Engineer: The target is a YjcQ family protein from Eubacteriales, possibly just one domain of it. Where does our antibody Fv sit?

Analyst: On a serine-rich loop and the neighbouring helices and strand. All structures and outcomes here are computed, and no affinity is measured.

Engineer: Here is the target: MFKSTKEFDSAMKDILVQIRDGIAVNSLSSSIDEGDFNAALAECVDRRYLSGLSYQRTMDGKPHFSLTDVRVTYSGLTFIESH
And the starting Fv: VH: QVQLPESGPRLVKPSETLSLTCSVSGESIDWIRRWWTWIRQHPGKGLEWIGNIAVAGQPNYSPSLKTRLTISIDTSKNQFYLRLNSATAADTAVYYCARMGTKFPRKDGNLEATDVWGQGTTVTVSS VL: DIVMTQSPLSLPVTPGEPASISCRSSQSLLNRYGYSLLDWYLQKPGQSPQLLIYLASNRASGVPDRFSGSGSGTYFTLKISRVEAEDVGVYYCMQSLQDTYTFGQGTKVEIK

The predicted pose of the binder on its target:
């Protein structure tokens, strides 16, 4: 679990930068645990920083992601630039 | 509990196509960060990675097999497939399918197992 | 293509004694975060391979603490602090840094 908004913002930025730079969502890497990574990725979807990616929560509350053509949105790019 | 039984013909004639199916049960194959993988093991030899595929991604192939190899996925059947063209006796092996996930560092203990292997199926290529 | 080289290829052991296996890669396995994408697998006789160690040093779920992995970059070691009879089998290192993965040749651990 993230201990600060700065940690959460950093995780989201790391995801968005990789996708902007052409890394497929299937191939994303991270320095944080899987639960926190998935929470950051889901928040990027909820905030509309990514398009072409959606999720539904499974019975255990974990997000199950589905994709068509993932792209960083204009608001996602703005987030990268301001954080 | 995720299970990955392999199936397909156990005998293949030289020059024909080796075709195998991995049936995934216990979870949906439609997970974006799962690498659905084929590995083989020749008699008395070590493990050889053949290739993998992710949903909505391009497959990755071992360079030594790439020209003969097709790996595909069918999310509606919850299956993924191996096709190896122009089989020879050198393709005789045990074939495994496996689910491999992205490995994450843990902050607070053991990770849940992220790799699941099938039991393996023996394919013999001979006349 | 990244070549993985294991040593020794055969390792006879006495139960209760330590064992050590090395693995070298032809290229650095460090990712952008400084983790080495090196995994260790054990294939017991008649069984499918099972994951022992991931990211060079992390034990997979259910793996006893007598197994430990160390190393970084291009040189890695798997250690068994006290070998038990159930630890016999073939140990493989594998790199997953690139989009095409590579196993080492395997190290056969057997009771002498």
């Amino acid at each position: 679990m993230f201990k600060s908004t700065k940690e959460f913002d950093s995780a989201m930025k790391d995801i968005l930068v990789q996708i902007r730079d052409g890394i497929a969502v299937n191939s994303l890497s991270s320095s944080i645990d899987e639960g926190d990574f998935n929470a950051a990725l889901a928040e990027c979807v909820d905030r509309r920083y990514l398009s072409g990616l959606s999720y539904q929560r499974t019975m255990d509350g974990k997000p199950h992601f589905s994709l068509t053509d993932v792209r960083v949105t204009y608001s996602g790019l703005t987030f990268i630039e301001s954080h | 509990q995720v299970q990955l039984p392999e199936s397909g013909p156990r005998l293949v004639k030289p020059s024909e196509t080796l075709s195998l199916t991995c049936s995934v049960s216990g979870e949906s194959i439609d997970w974006i960060r799962r690498w659905w993988t084929w590995i083989r093991q020749h008699p008395g030899k070590g493990l050889e990675w053949i290739g993998n595929i992710a949903v909505a991604g391009q497959p990755n192939y071992s360079p030594s097999l790439k020209t003969r190899l097709t790996i595909s996925i069918d999310t509606s059947k919850n299956q993924f497939y191996l096709r190896l063209n122009s089989a020879t006796a050198a393709d005789t092996a045990v074939y495994y399918c496996a689910r491999m996930g992205t490995k994450f560092p843990r902050k607070d203990g053991n990770l849940e197992a992220t790799d699941v292997w099938g039991q393996g199926t023996t394919v013999t290529v001979s006349s | 293509d990244i070549v993985m080289t294991q040593s020794p290829l055969s390792l006879p052991v006495t139960p209760g004694e330590p064992a050590s296996i090395s693995c070298r890669s032809s290229q650095s396995l460090l990712n952008r975060y400084g983790y080495s994408l090196l995994d260790w697998y054990l294939q017991k006789p008649g069984q499918s391979p099972q994951l022992l160690i991931y990211l060079a040093s992390n034990r997979a779920s259910g793996v006893p603490d007598r197994f430990s992995g160390s190393g970084s970059g291009t040189y890695f070691t798997l250690k068994i602090s006290r070998v038990e009879a159930e630890d016999v089998g073939v140990y493989y290192c594998m790199q997953s840094l690139q989009d095409t993965y590579t196993f080492g040749q395997g190290t056969k651990v057997e009771i002498k």

Numbering is sequential along each chain, rather than an antibody scheme. H: and L: mark the heavy and light chains, and unprefixed residues are the target's. Each candidate is compared with the template, the best design so far.

First come H:p.Ile32Lys and H:p.Phe104His. H:Ile32, in CDR-H1, packs against Val25, Phe65, Ser66 and Leu67 and has a backbone hydrogen bond to Asn26. H:Phe104, in CDR-H3, lies against Ser30, Glu34 and Phe37. Do these edits impair binding?

Analyst: Yes, predicted binding is impaired, and the candidate has no reliable pose. Both edits put polar groups against partly hydrophobic surfaces, so either could be responsible. The template stays.

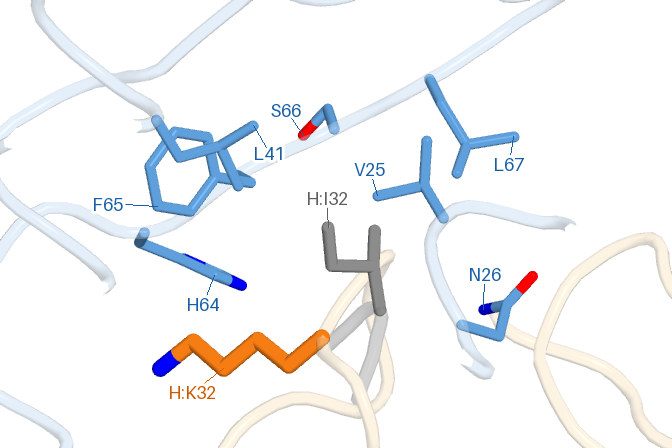
H:p.Ile32Lys overlaid on the template's pose near Val25, Phe65 and Leu67, with the old side chain gray, the new one orange and target residues blue. Only one of the repeated predictions is pictured each time, with dashes for its possible hydrogen bonds; the text follows the consensus of the predictions, so the two can differ.

Engineer: H:Arg33, in CDR-H1, rests on Asn26 and Phe37, forms a salt bridge with Glu34 and hydrogen-bonds to Asn38. Rate H:p.Arg33Val as positive, negative or null for affinity.

Analyst: Negative, the prediction says, with no dependable placement on the target. Short, branched valine presumably lacks both the reach and the polar tip those contacts need. We keep the template.

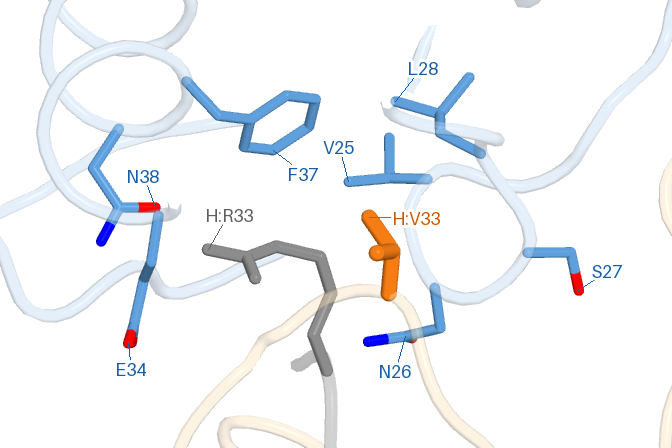
H:p.Arg33Val with Asn26, Glu34, Phe37 and Asn38.

Engineer: At that same arginine beside Glu34, is binding lower or higher after H:p.Arg33Asp?

Analyst: Much lower, as modelled, and the pose is again uncertain. Aspartate also lacks reach, and its negative charge probably repels Glu34. It is dropped.

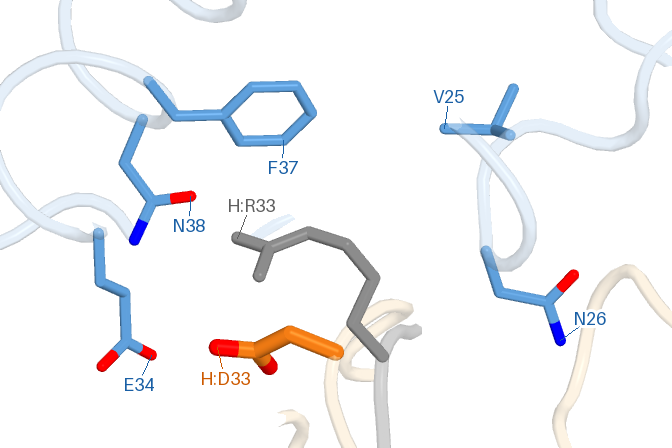
H:p.Arg33Asp with Asn26, Glu34 and Phe37.

Engineer: H:Trp35 packs against Asn26. L:Tyr33, in CDR-L1, hydrogen-bonds to Asp14, Gln18 and the Ser29 backbone, and lies along Ser29 to Ser31. What do H:p.Trp35His and L:p.Tyr33Arg do to binding?

Analyst: They strengthen predicted binding, and this becomes the template. H:His35 hydrogen-bonds to the Asn26 backbone. L:Arg33 forms a salt bridge with Asp14, packs on Gln18 and hydrogen-bonds to Ser29. The pose shifts, moving H:Trp31 from His64 to Glu34. Better polar pairing is a plausible cause, though neither edit can be credited alone.

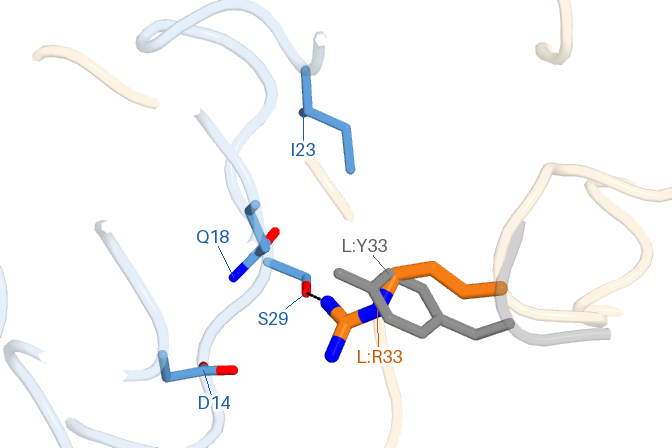
L:p.Tyr33Arg with Asp14, Gln18 and Ser29, the old binder overlaid on the new pose.

Engineer: In CDR-H1, H:Ser28 grazes Lys62, and H:Arg34 now has a salt bridge to the target's Glu34. Would H:p.Ser28Pro with H:p.Arg34Ser hurt how the binder sticks?

Analyst: Yes, it's predicted to hurt badly. H:Pro28 still only grazes Lys62, and H:Ser34 makes no lasting contact. Losing the salt bridge may matter, as may proline's constraint on the loop. Neither edit is kept.

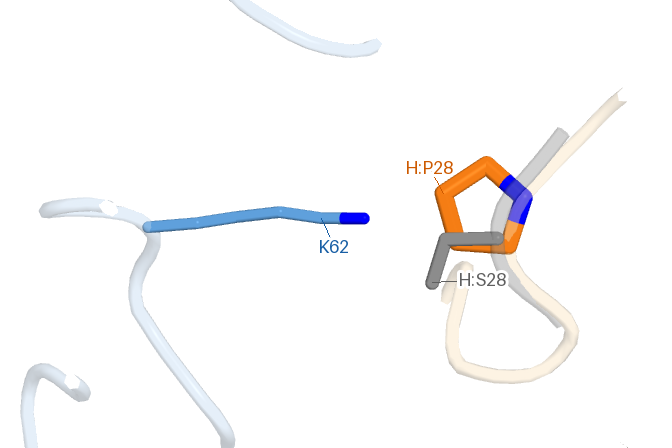
H:p.Ser28Pro beside Lys62.

Engineer: H:Trp31, in the same loop, lies against Glu34, Gly35, Asn38 and Lys62. Does H:p.Trp31Leu impair binding?

Analyst: No, it improves predicted binding, and the edit joins the template. H:Leu31 only brushes His64, so its own contacts don't explain the gain. Its neighbours rearrange: H:Arg33 packs on Asn26 and takes over the backbone hydrogen bond to it from H:Ile32. A smaller side chain may let the loop settle better.

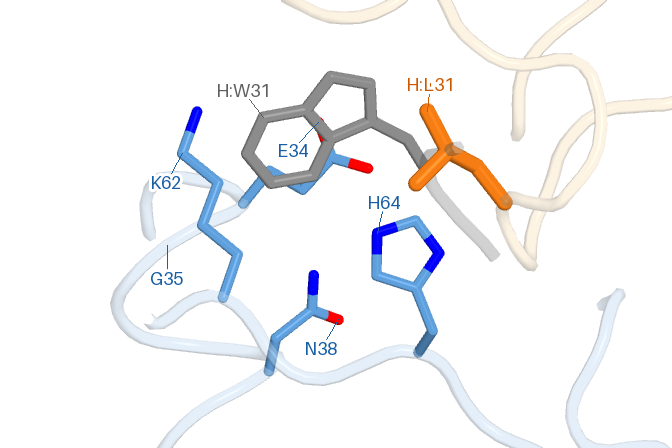
H:p.Trp31Leu with Glu34, Asn38, Lys62 and His64.

Engineer: H:Asp30 has a backbone hydrogen bond to His64. H:Ala56, in CDR-H2, touches Leu67, and H:Arg106, in CDR-H3, touches Asp33. L:Arg33 pairs with Asp14 and packs on Gln18. How do you rate H:p.Asp30Arg, H:p.Ala56Ile, H:p.Arg106Tyr and L:p.Tyr33Arg's reversal, L:p.Arg33Tyr, together?

Analyst: Strongly negative in the prediction, so the template stands. H:Arg30 finds no stable partner. H:Ile56 reaches Asn26, Ser66 and Leu67, and H:Tyr106 covers Ser31 to Asp33. L:Tyr33 hydrogen-bonds to Asp14, while L:Arg32 takes over the salt bridge. Removing positive charges near Asp14 and Asp33 might outweigh the added packing, but the edits can't be separated.

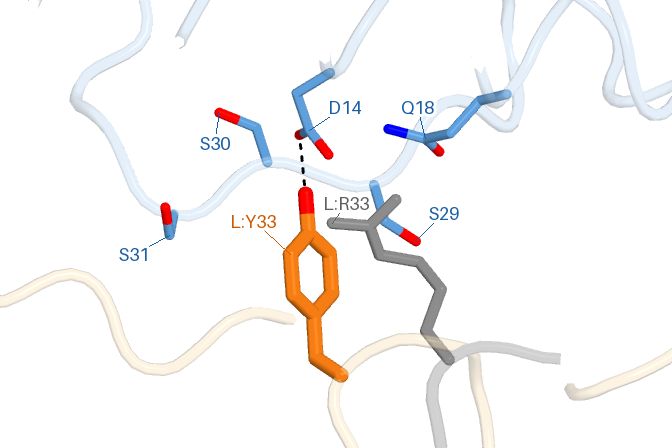
L:p.Arg33Tyr with Asp14, Gln18 and Ser29.

Engineer: H:Gly57, in CDR-H2, skims Asn26. In CDR-H3, H:Gly101 has no regular contact, H:Thr102 hydrogen-bonds to the Asn26 backbone and touches Ser29, and H:Phe104 now covers Ser29 to Ser31. Is binding lower or higher after H:p.Gly57Ala, H:p.Gly101Arg, H:p.Thr102Leu and H:p.Phe104Ile?

Analyst: Predicted binding is higher, and all four edits enter the template. H:Arg101 adds a salt bridge to Glu34. H:Leu102 packs on Ser29 without threonine's hydrogen bond, H:Ile104 packs on Ser29 and Ser30, and H:Ala57 still just skims Asn26. L:Arg33 and L:Asp99 gain hydrogen bonds to Ser29 and Ser27, respectively. The new charge pair and a closer fit to the serine loop may both help, but the credit belongs to the set.

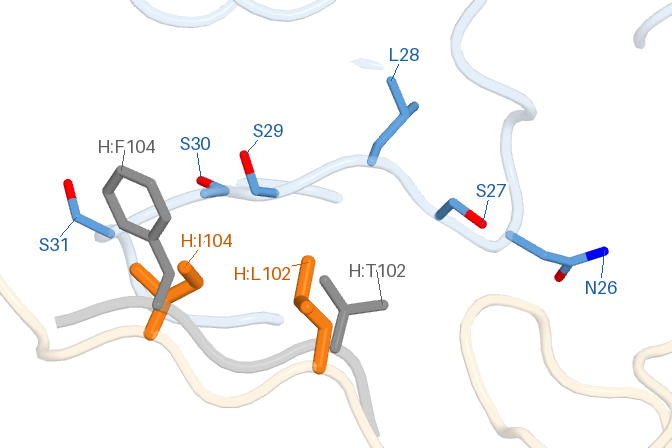
H:p.Phe104Ile and H:p.Thr102Leu along the target loop from Asn26 to Ser31.

Engineer: H:Arg34 pairs with Glu34, while L:Arg33 pairs with Asp14 and hydrogen-bonds to Ser29. What do H:p.Arg34Lys and L:p.Arg33Asn do?

Analyst: They weaken modelled binding and are set aside. H:Lys34 keeps its salt bridge. L:Asn33 contacts Ser29 to Ser31, leaving Asp14 to L:Arg32. The pose shifts, H:Arg101 loses Glu34, and H:Leu102 and H:Ile104 leave Ser29. That disturbance of CDR-H3 may be the cost, whichever edit causes it.

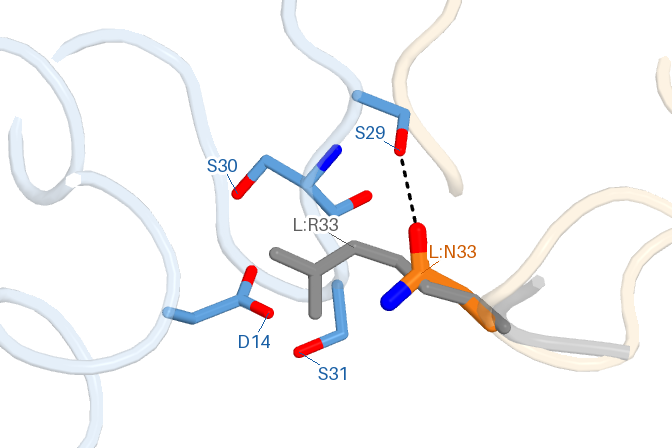
L:p.Arg33Asn with Asp14, Ser29, Ser30 and Ser31, the old binder overlaid on the new pose.

Engineer: H:Arg33 now packs on Asn26 and Phe37, bonds to Asn26 through its backbone and hydrogen-bonds to the Leu28 backbone. H:Ala54, in CDR-H2, touches Asn26, H:Leu102 touches Ser29, and L:Arg32 grazes Asp21 and Ile23. Would H:p.Arg33Met, H:p.Ala54Pro, H:p.Leu102Asp and L:p.Arg32Phe hurt?

Analyst: Yes, they're expected to hurt a great deal, and no credible pose emerges. Methionine lacks arginine's hydrogen-bond donors, proline may distort CDR-H2, and the set makes the binder more negative against an acidic site. Any of these could contribute. The template is unchanged.

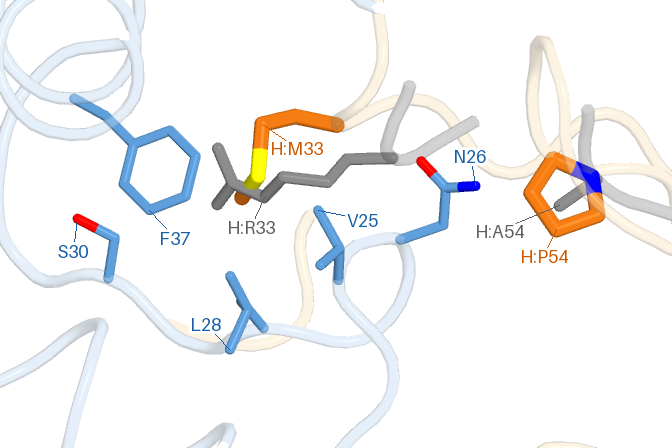
H:p.Arg33Met and H:p.Ala54Pro with Asn26, Leu28 and Phe37.

Engineer: With H:Arg33 making those same contacts to Asn26, Leu28 and Phe37, does H:p.Arg33Leu alone impair binding?

Analyst: Yes, severely in the prediction, so arginine stays. H:Leu33 keeps the packing on Asn26 and Phe37 and the backbone bond to Asn26, but the bond to Leu28 is gone. H:Glu112 also loses its hydrogen bond to the Glu34 backbone. This suggests that packing is not enough, and that arginine's charged, hydrogen-bonding tip matters.

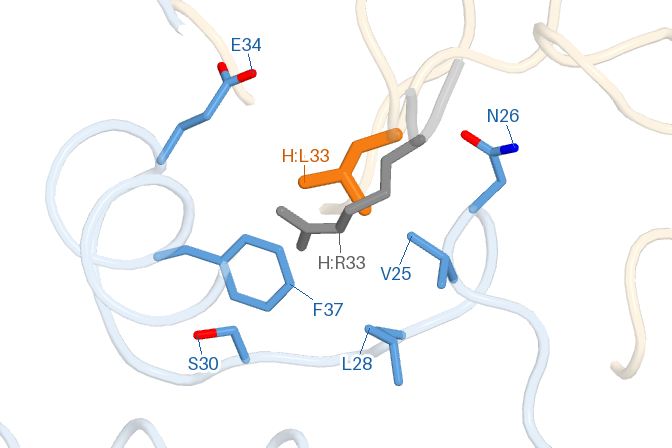
H:p.Arg33Leu with Asn26, Leu28 and Phe37.

Engineer: Then rate H:p.Arg33Asn, at that same spot, combined with L:p.Arg32Leu, where the old side chain grazes Asp21 and Ile23.

Analyst: Strongly negative, most likely, going by the prediction. H:Asn33 retains only the backbone bond to Asn26, and L:Leu32 packs on Asp21. Asparagine is polar but probably too short to replace arginine, although the light-chain edit may share the blame. We stay with the template.

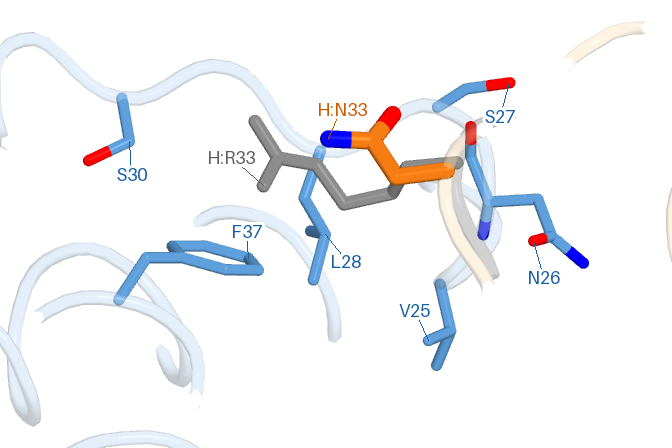
H:p.Arg33Asn with Asn26, Leu28 and Phe37.

Engineer: H:Ile32 sits against Val25 and Phe65, and H:Arg34 pairs with Glu34. Is binding lower or higher after H:p.Ile32Val and H:p.Arg34Tyr?

Analyst: Far lower, as computed, and neither is carried forward. H:Val32 keeps Phe65 and gains a backbone bond to Asn26, but loses Val25. H:Tyr34 has no persistent contact. H:Arg33 picks up Glu34 and lets go of Asn26. Thinner hydrophobic packing and this reshuffling are both plausible causes.

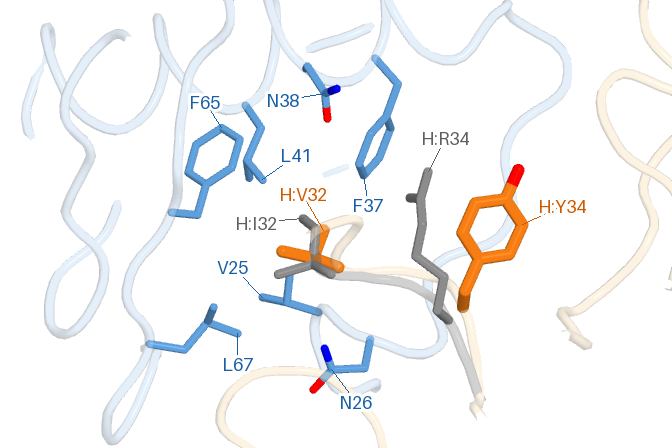
H:p.Ile32Val and H:p.Arg34Tyr with Val25, Asn26, Phe37 and Phe65.

Engineer: H:Ala54 packs against Asn26. What does H:p.Ala54Leu do to binding?

Analyst: It greatly weakens predicted binding, so alanine stays. H:Leu54 still touches Asn26, H:Arg33 gains packing on Leu28, and L:Asp99 loses its bond to Ser27. Those modest changes hardly explain so large a drop. Crowding around Asn26 is one possibility.

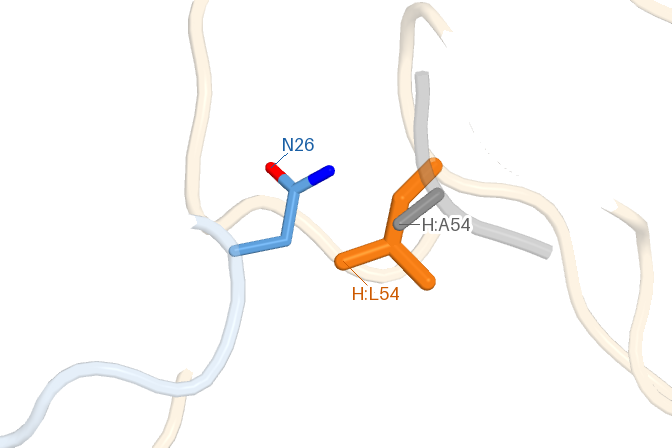
H:p.Ala54Leu beside Asn26.

Engineer: H:Ile32 rests on Val25 and Phe65, and L:Arg33 engages Asp14 and Ser29. Would H:p.Ile32Glu with L:p.Arg33Glu hurt?

Analyst: Yes, they're predicted to hurt heavily, leaving no trustworthy pose. One carboxylate would face a hydrophobic patch and the other Asp14, and either could be costly. The template holds.

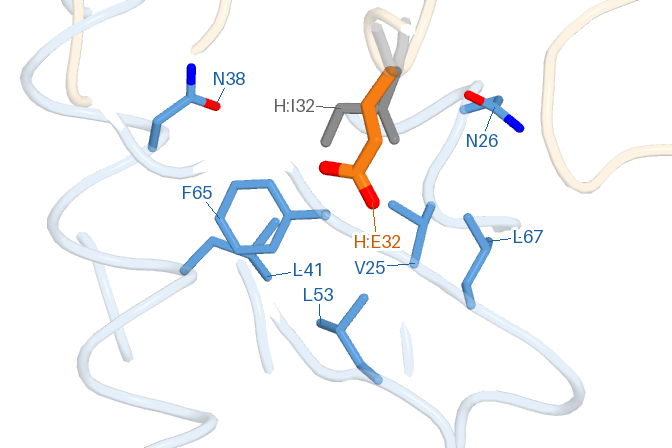
H:p.Ile32Glu overlaid on the template's pose near Val25, Phe65 and Leu67.

Engineer: Which design is best overall?

Analyst: The template carrying H:p.Trp31Leu, H:p.Trp35His, H:p.Gly57Ala, H:p.Gly101Arg, H:p.Thr102Leu, H:p.Phe104Ile and L:p.Tyr33Arg. It is predicted to bind far better than the start, with a confidently modelled interface.

Its sequence is: VH: QVQLPESGPRLVKPSETLSLTCSVSGESIDLIRRHWTWIRQHPGKGLEWIGNIAVAAQPNYSPSLKTRLTISIDTSKNQFYLRLNSATAADTAVYYCARMRLKIPRKDGNLEATDVWGQGTTVTVSS VL: DIVMTQSPLSLPVTPGEPASISCRSSQSLLNRRGYSLLDWYLQKPGQSPQLLIYLASNRASGVPDRFSGSGSGTYFTLKISRVEAEDVGVYYCMQSLQDTYTFGQGTKVEIK

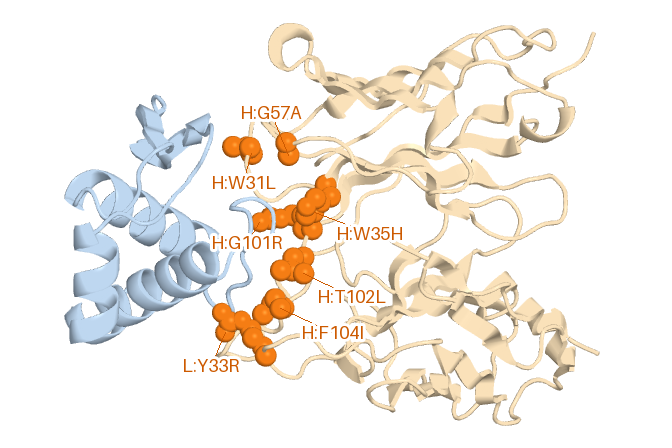
The whole final complex, with the target pale blue, the binder pale orange and side chains that differ from the start as orange spheres.

Engineer: So what does this target want from a binder?

Analyst: The predictions most clearly favor arginine at H:33, lying across Asn26 and Phe37 and bonding to the Leu28 backbone. Every replacement tried there fares worse. Single edits also favor small alanine over leucine at H:54, beside Asn26, and leucine over tryptophan at H:31.

The rest comes from combined edits and is less certain. The predictions favor arginines facing the acids, with H:Arg34 and H:Arg101 at Glu34 and L:Arg33 at Asp14. They also favor aliphatic packing, with H:Ile32 on Val25 and Phe65, and H:Leu102 and H:Ile104 along the serine loop.

They argue against charge at H:32, acids facing Asp14 or Glu34, and extra bulk at H:54. Added packing alone is a poor guide, and the better-ranked designs pair it with well-placed charges and hydrogen bonds to the loop from Asn26 to Ser31.